The target was a dUTP diphosphatase from Eubacteriales, an enzyme that hydrolyses dUTP, and the sequence used may represent just one domain. Its site comprised a helical surface and the strands beside it. The binder was a nanobody, numbered here sequentially along its chain rather than by an antibody convention. All structures were computed, and so was every verdict on whether binding rose, fell or held.

Target sequence: MAGEQRIRDVYIQYDKNGETPKYETPLAAGADLFAAEDMVIRPFEKVAIPLGLKFAISDNMELQIRARSGLSLRTNLKISNSIGTIDADSVSDISVILENNYNIANLPYEIANDISILDDLKNNYTEVRLSDYLEAKGHDVSSYEDEGKKAYKKLLKTYIYLDKNGNPYGTIYIKKGNRIAQMVLAKYYKANFIKTDDVSKLKSVNRGGGFGHTGF

Starting nanobody: DVQLVESGGGLVNPGGSLRLSCAASGRTNNDVFIGWFRQAPGKEREFVVAIITIAGTTDAVSLEGRFTISRDNAKNTVYLQINSLRPEDTAVYYCASLVNTRDSSGKRSKFDLYWGQGTLVTVSS

In the starting model, the binder's Phe33, framework residues and CDR2 covered the target's helices, while CDR3 reached the strand bearing target Glu127. Each step made replacements in the working design, the best binder found up to that point.

The first step changed phenylalanine 33 to asparagine and phenylalanine 111 to isoleucine. Predicted binding was severely impaired. Binder Phe33 had rested on target Ile111 and Leu118, and binder Phe111 had lain against target Leu121, Lys122, Tyr125, Thr126, Glu127 and Tyr161. The variant could not be placed reliably. Losing either ring could plausibly have removed important nonpolar surface.

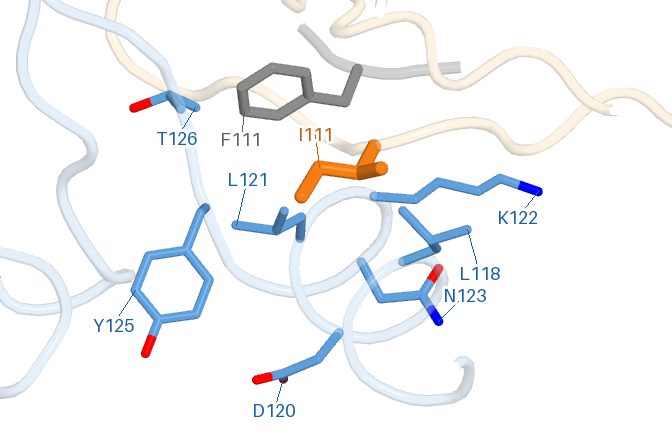
Phenylalanine 111 to isoleucine, overlaid on the earlier pose near target Leu121, Lys122 and Tyr125, with the old side chain gray, the new one orange and target residues blue. Here and below, any dashes link polar atoms that lie close in one sampled model; the discussion ignores those that don't recur across predictions.

The next step changed phenylalanine 111 to tyrosine alone. The modelled interaction became far weaker than that of the working design, and no dependable pose emerged. Tyrosine adds only a hydroxyl, so the space around target Leu121, Tyr125 and Tyr161 probably lacked either room or a hydrogen-bonding partner for it.

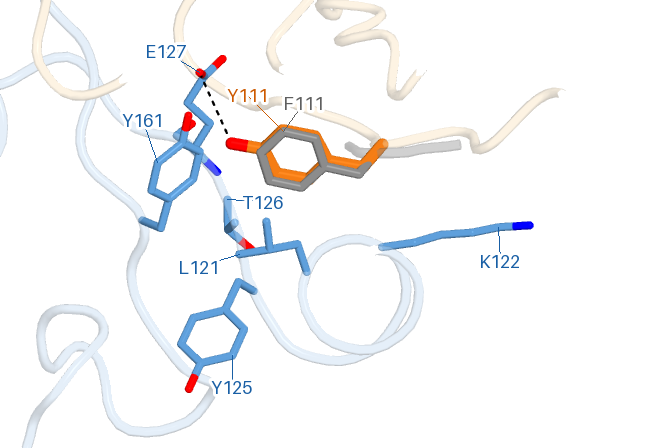
Phenylalanine 111 to tyrosine, with target Leu121, Tyr125, Glu127 and Tyr161.

Then came isoleucine 52 to glutamine, arginine 102 to tyrosine, lysine 107 to aspartate and phenylalanine 111 to isoleucine. The result was a large predicted loss in affinity. Binder Ile52 had touched target Pro108, binder Arg102 had formed a salt bridge with target Glu127, and binder Lys107 had only grazed the target. With the ring at 111 also gone and no trustworthy pose, the blame could not be divided.

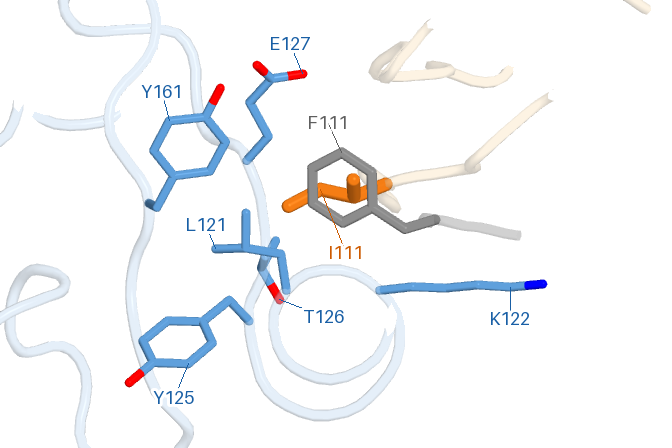
Phenylalanine 111 to isoleucine, with target Leu121, Tyr125, Glu127 and Tyr161.

Another step combined phenylalanine 33 to tryptophan, isoleucine 54 to valine, leucine 98 to aspartate and phenylalanine 111 to tyrosine. The computed complex showed greatly impaired binding and no settled arrangement. Tyr111 had been enough to do this by itself. Asp98 may have added to the cost by bringing a charge to where the binder's leucine had met target Leu118 and Leu121.

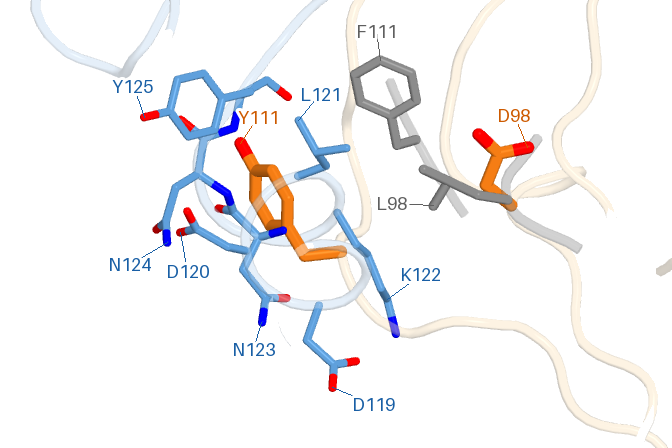
Phenylalanine 111 to tyrosine and leucine 98 to aspartate, overlaid on the earlier pose near target Leu121, Lys122 and Tyr125.

Carrying serine 109 to tyrosine, the nanobody was expected to bind more strongly, and it became the working design. The serine had made a main-chain hydrogen bond with the backbone of target Glu127. Tyrosine kept that bond and laid its ring against target Glu127 and Tyr159, while binder Arg102 lost its contact with Tyr159. The larger side chain apparently used surface that serine could not reach.

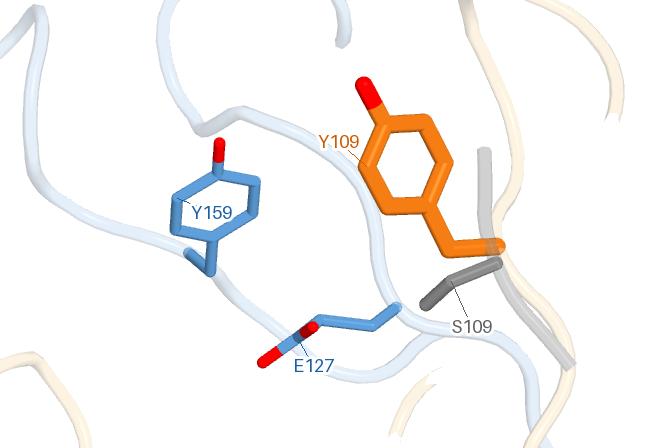
Serine 109 to tyrosine, with target Glu127 and Tyr159.

Under isoleucine 54 to leucine, predicted binding was impaired, and the replacement was dropped. The isoleucine had contacted target Ile104, Leu107, Pro108 and Tyr161, and leucine kept all of these except Ile104. The two side chains are equal in size but branch differently, which suggested that reaching Ile104 mattered.

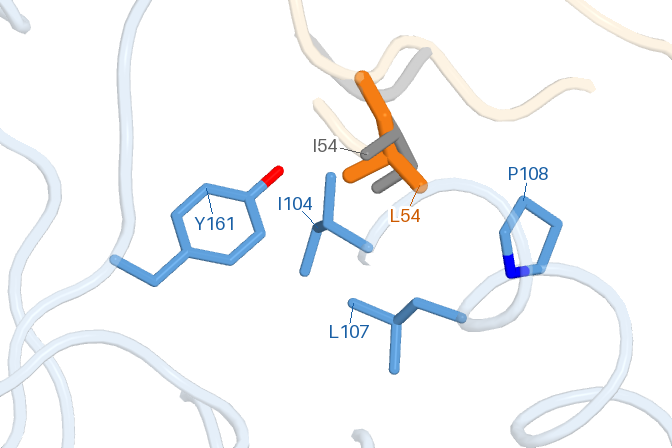
Isoleucine 54 to leucine, with target Ile104, Leu107, Pro108 and Tyr161.

The following step changed valine 32 to isoleucine, threonine 53 to arginine, leucine 98 to tyrosine and leucine 113 to tyrosine. These made the modelled interaction much weaker, leaving no reliable pose. Binder Val32 and Thr53 had hardly met the target, whereas binder Leu98 had sat on target Leu121, and binder Leu113 on target Leu118 and Asp119. The bulky tyrosines may have crowded this helix, though neither was tested alone.

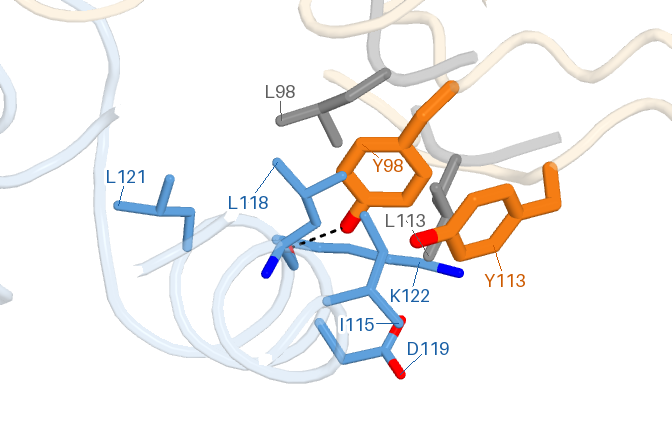
Leucine 113 to tyrosine and leucine 98 to tyrosine, with target Leu118, Asp119 and Leu121.

Next were leucine 98 to phenylalanine, glycine 106 to leucine, tyrosine 109 to lysine and phenylalanine 111 to tyrosine. Computed affinity fell steeply, and the binder's placement was uncertain. Binder Gly106 had made no lasting contact, and Lys109 removed the ring that had lain on target Tyr159. Since Tyr111 was present again, the result said little about the other replacements.

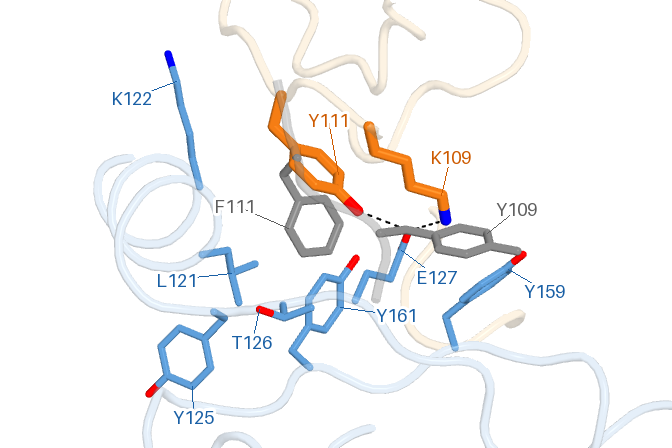
Phenylalanine 111 to tyrosine and tyrosine 109 to lysine, with target Leu121, Tyr125, Glu127, Tyr159 and Tyr161.

Following threonine 53 to arginine and tyrosine 109 to arginine, the complex showed improved predicted binding, and both were carried forward. Where threonine had only brushed target Tyr161, binder Arg53 formed a hydrogen bond to it involving the backbone, and a salt bridge with target Glu127. Binder Arg109 preserved the main-chain bond to Glu127, added its own salt bridge there, and both lay against and hydrogen-bonded to target Tyr159. Binder Lys107 also gained contact with target Asp132. Positive charge around Glu127 was a likely reason for the gain, although the arginines' separate shares were unknown.

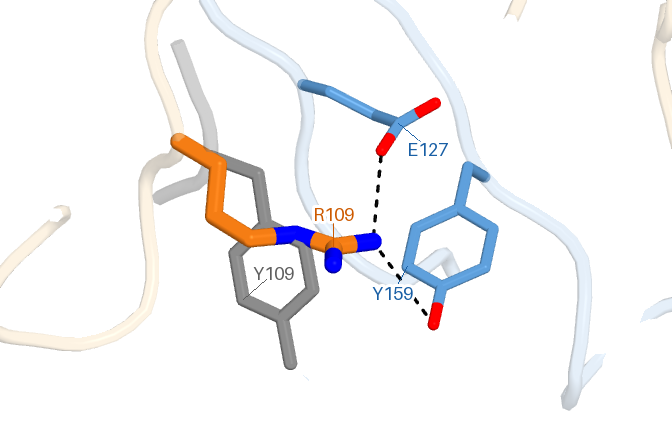
Tyrosine 109 to arginine, with target Glu127 and Tyr159.

With valine 32 to tyrosine and isoleucine 52 to glutamate, the nanobody was expected to be a far weaker binder than the working design. No credible pose was found. Binder Glu52 put a charge where isoleucine had met the nonpolar ring of target Pro108, and binder Tyr32 may have been too large for the space near target Glu127 and Tyr161.

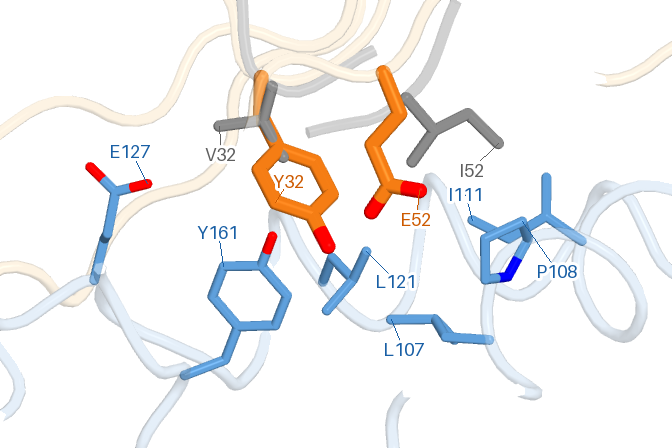
Valine 32 to tyrosine and isoleucine 52 to glutamate, overlaid on the earlier pose near target Pro108, Glu127 and Tyr161.

A further step changed leucine 98 to proline, arginine 108 to tyrosine, phenylalanine 111 to tryptophan and leucine 113 to isoleucine. Predicted binding was badly impaired, with no well-defined complex. Binder Arg108 had stretched across target Thr126, Val128 and Leu162, and the other residues had lined the helix around target Leu121. Proline might have distorted CDR3, or tryptophan overfilled the phenylalanine's place.

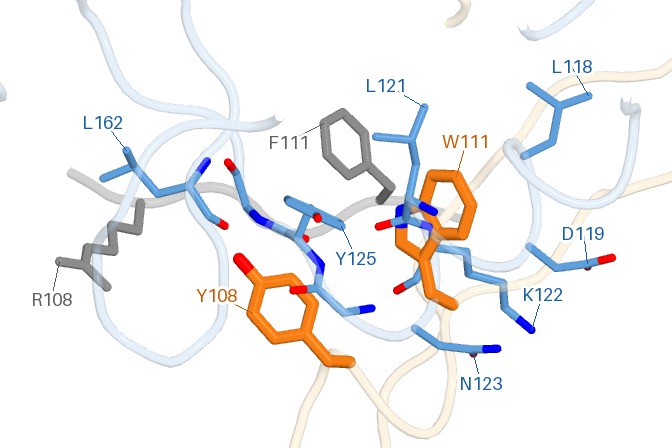
Phenylalanine 111 to tryptophan and arginine 108 to tyrosine, overlaid on the earlier pose near target Leu121, Tyr125, Thr126 and Leu162.

Isoleucine 52 to tyrosine, arginine 53 to leucine, phenylalanine 111 to tyrosine and leucine 113 to alanine together made the computed interaction far weaker. The variant again lacked a dependable pose. Besides containing Tyr111, it gave up the charge that had paired with target Glu127 and most of the side chain that had covered target Leu118, Asp119 and Lys122.

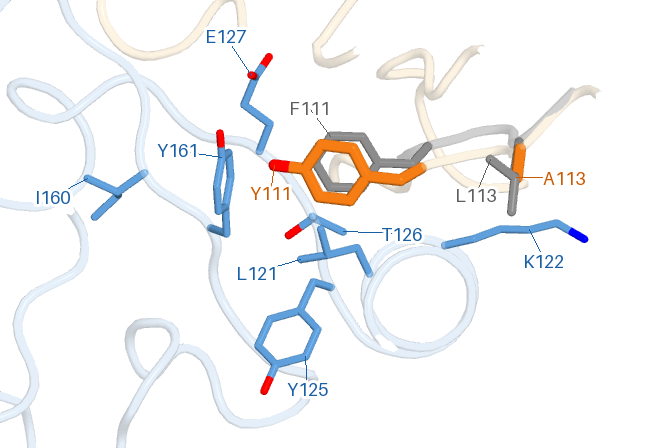
Phenylalanine 111 to tyrosine and leucine 113 to alanine, with target Leu121, Lys122, Tyr125 and Tyr161.

Threonine 101 to arginine gave essentially no change in predicted affinity, and the threonine was retained. Neither residue made steady contact with the target. Extra positive charge in CDR3 seemed to offer little without a partner in reach.

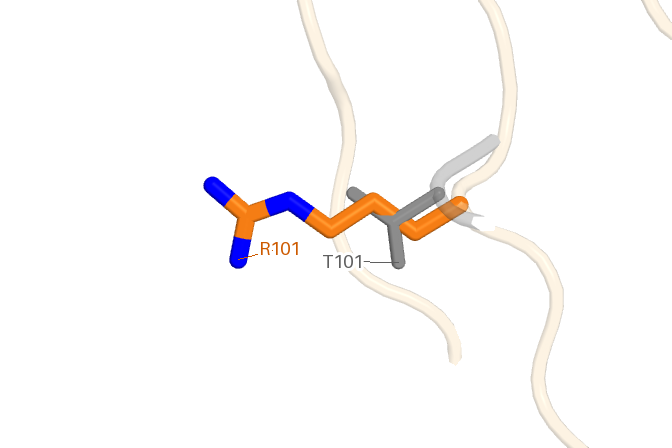
Threonine 101 to arginine, with no target residue near enough to draw.

After arginine 53 to glutamate, aspartate 59 to phenylalanine, leucine 98 to phenylalanine and asparagine 100 to histidine, the modelled complex showed impaired binding. Binder Phe59 gained contact with target Ala105 and Pro108, binder Phe98 spread across target Leu118, Leu121 and Lys122, and binder His100 kept the hydrogen bond to target Glu127. However, binder Glu53 lost the arginine's bonds to Glu127 and Tyr161, and binder Phe37, Arg45 and Leu113 each lost some helix contact. Reversing the charge near Glu127 may have outweighed the added packing.

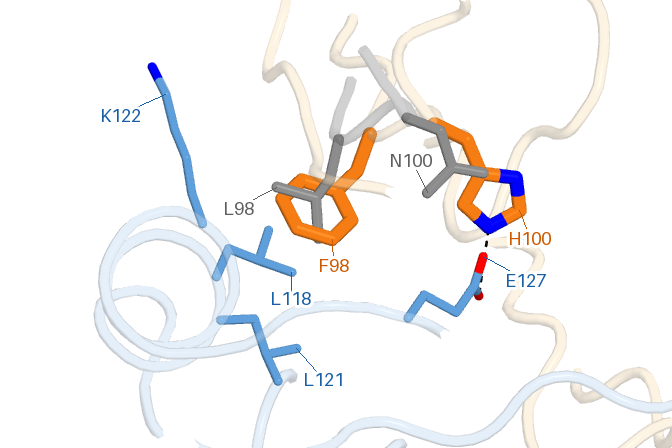
Leucine 98 to phenylalanine and asparagine 100 to histidine, with target Leu118, Leu121, Lys122 and Glu127.

Carrying asparagine 29 to leucine, isoleucine 54 to tyrosine, asparagine 100 to serine and lysine 107 to serine, the nanobody was predicted to bind more strongly, and it became the working design. Binder Tyr54 kept target Ile104 and Pro108 and gained Ala105, while giving up Leu107 and Tyr161. Its neighbour Ala55 formed a new backbone-to-backbone hydrogen bond with target Tyr159. Binder Ser100 still bonded to target Glu127, binder Ser107 lost contact with target Asp132, and binder Leu29 stayed off the interface. A better-seated CDR2 could explain the gain, but no replacement was isolated.

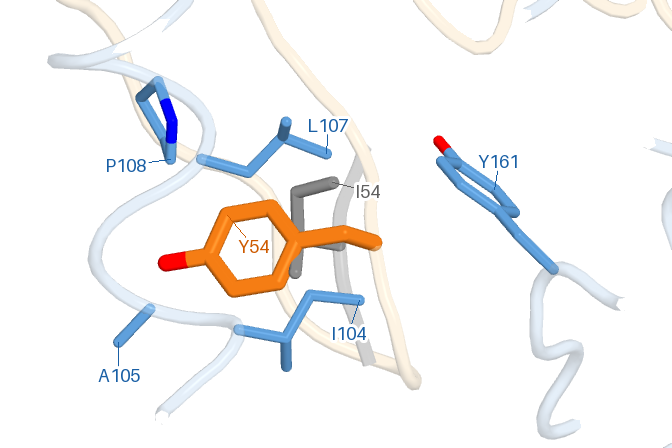
Isoleucine 54 to tyrosine, with target Ile104, Ala105, Leu107, Pro108 and Tyr161.

Under isoleucine 52 to leucine, arginine 53 to serine, alanine 55 to lysine and leucine 98 to arginine, predicted binding was sharply impaired, and no convincing pose remained. Binder Ser53 could not replace the salt bridge to target Glu127. Binder Arg98 also brought positive charge to where leucine had touched target Leu121 and Lys122, a probably poor match for both.

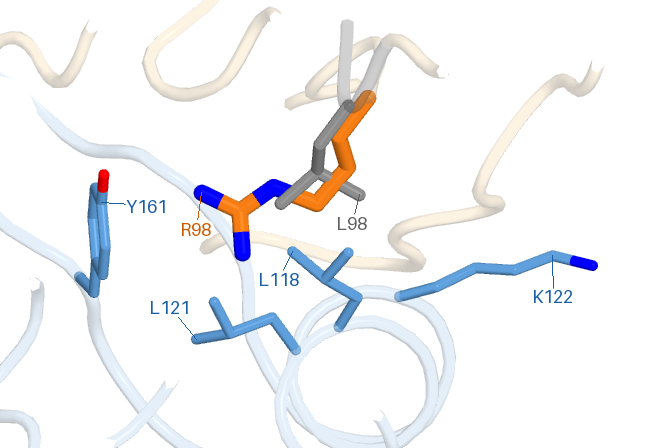
Leucine 98 to arginine, overlaid on the earlier pose near target Leu118, Leu121, Lys122 and Tyr161.

The best design overall therefore carried Leu29, Arg53, Tyr54, Ser100, Ser107 and Arg109. It was predicted to bind far better than the starting nanobody, although its modelled interface was only moderately certain.

Final nanobody: DVQLVESGGGLVNPGGSLRLSCAASGRTLNDVFIGWFRQAPGKEREFVVAIIRYAGTTDAVSLEGRFTISRDNAKNTVYLQINSLRPEDTAVYYCASLVSTRDSSGSRRKFDLYWGQGTLVTVSS

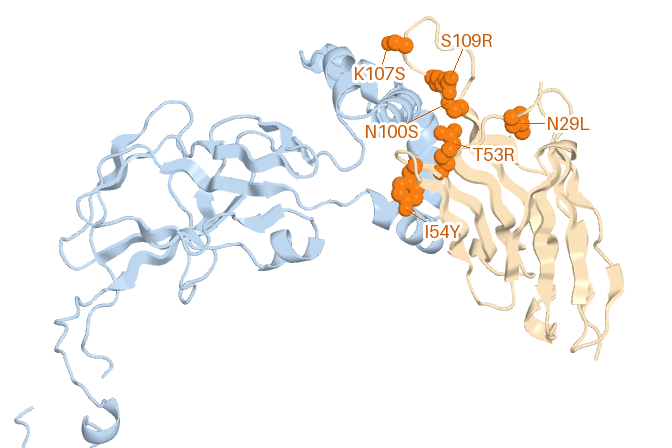
The whole final complex, with the target pale blue, the binder pale orange and side chains that differ from the start as orange spheres.

Taken together, the predictions favored nonpolar cover for the target's helices, supplied by binder Phe33, Phe37, Phe47, Ile52, Leu98 and Leu113, with a side chain at 54 able to reach target Ile104. They favored phenylalanine at binder position 111, where even an added hydroxyl was costly. Along the strands they favored arginines at binder positions 53 and 109 near target Glu127, a hydrogen-bonding side chain at 100, and backbone pairing with target Glu127 and Tyr159. They argued for avoiding tyrosine at 111 and leucine at 54. More tentatively, because these came only in combinations, they argued against losing the positive charge at 53, replacing Ile52, or putting a charge at 98.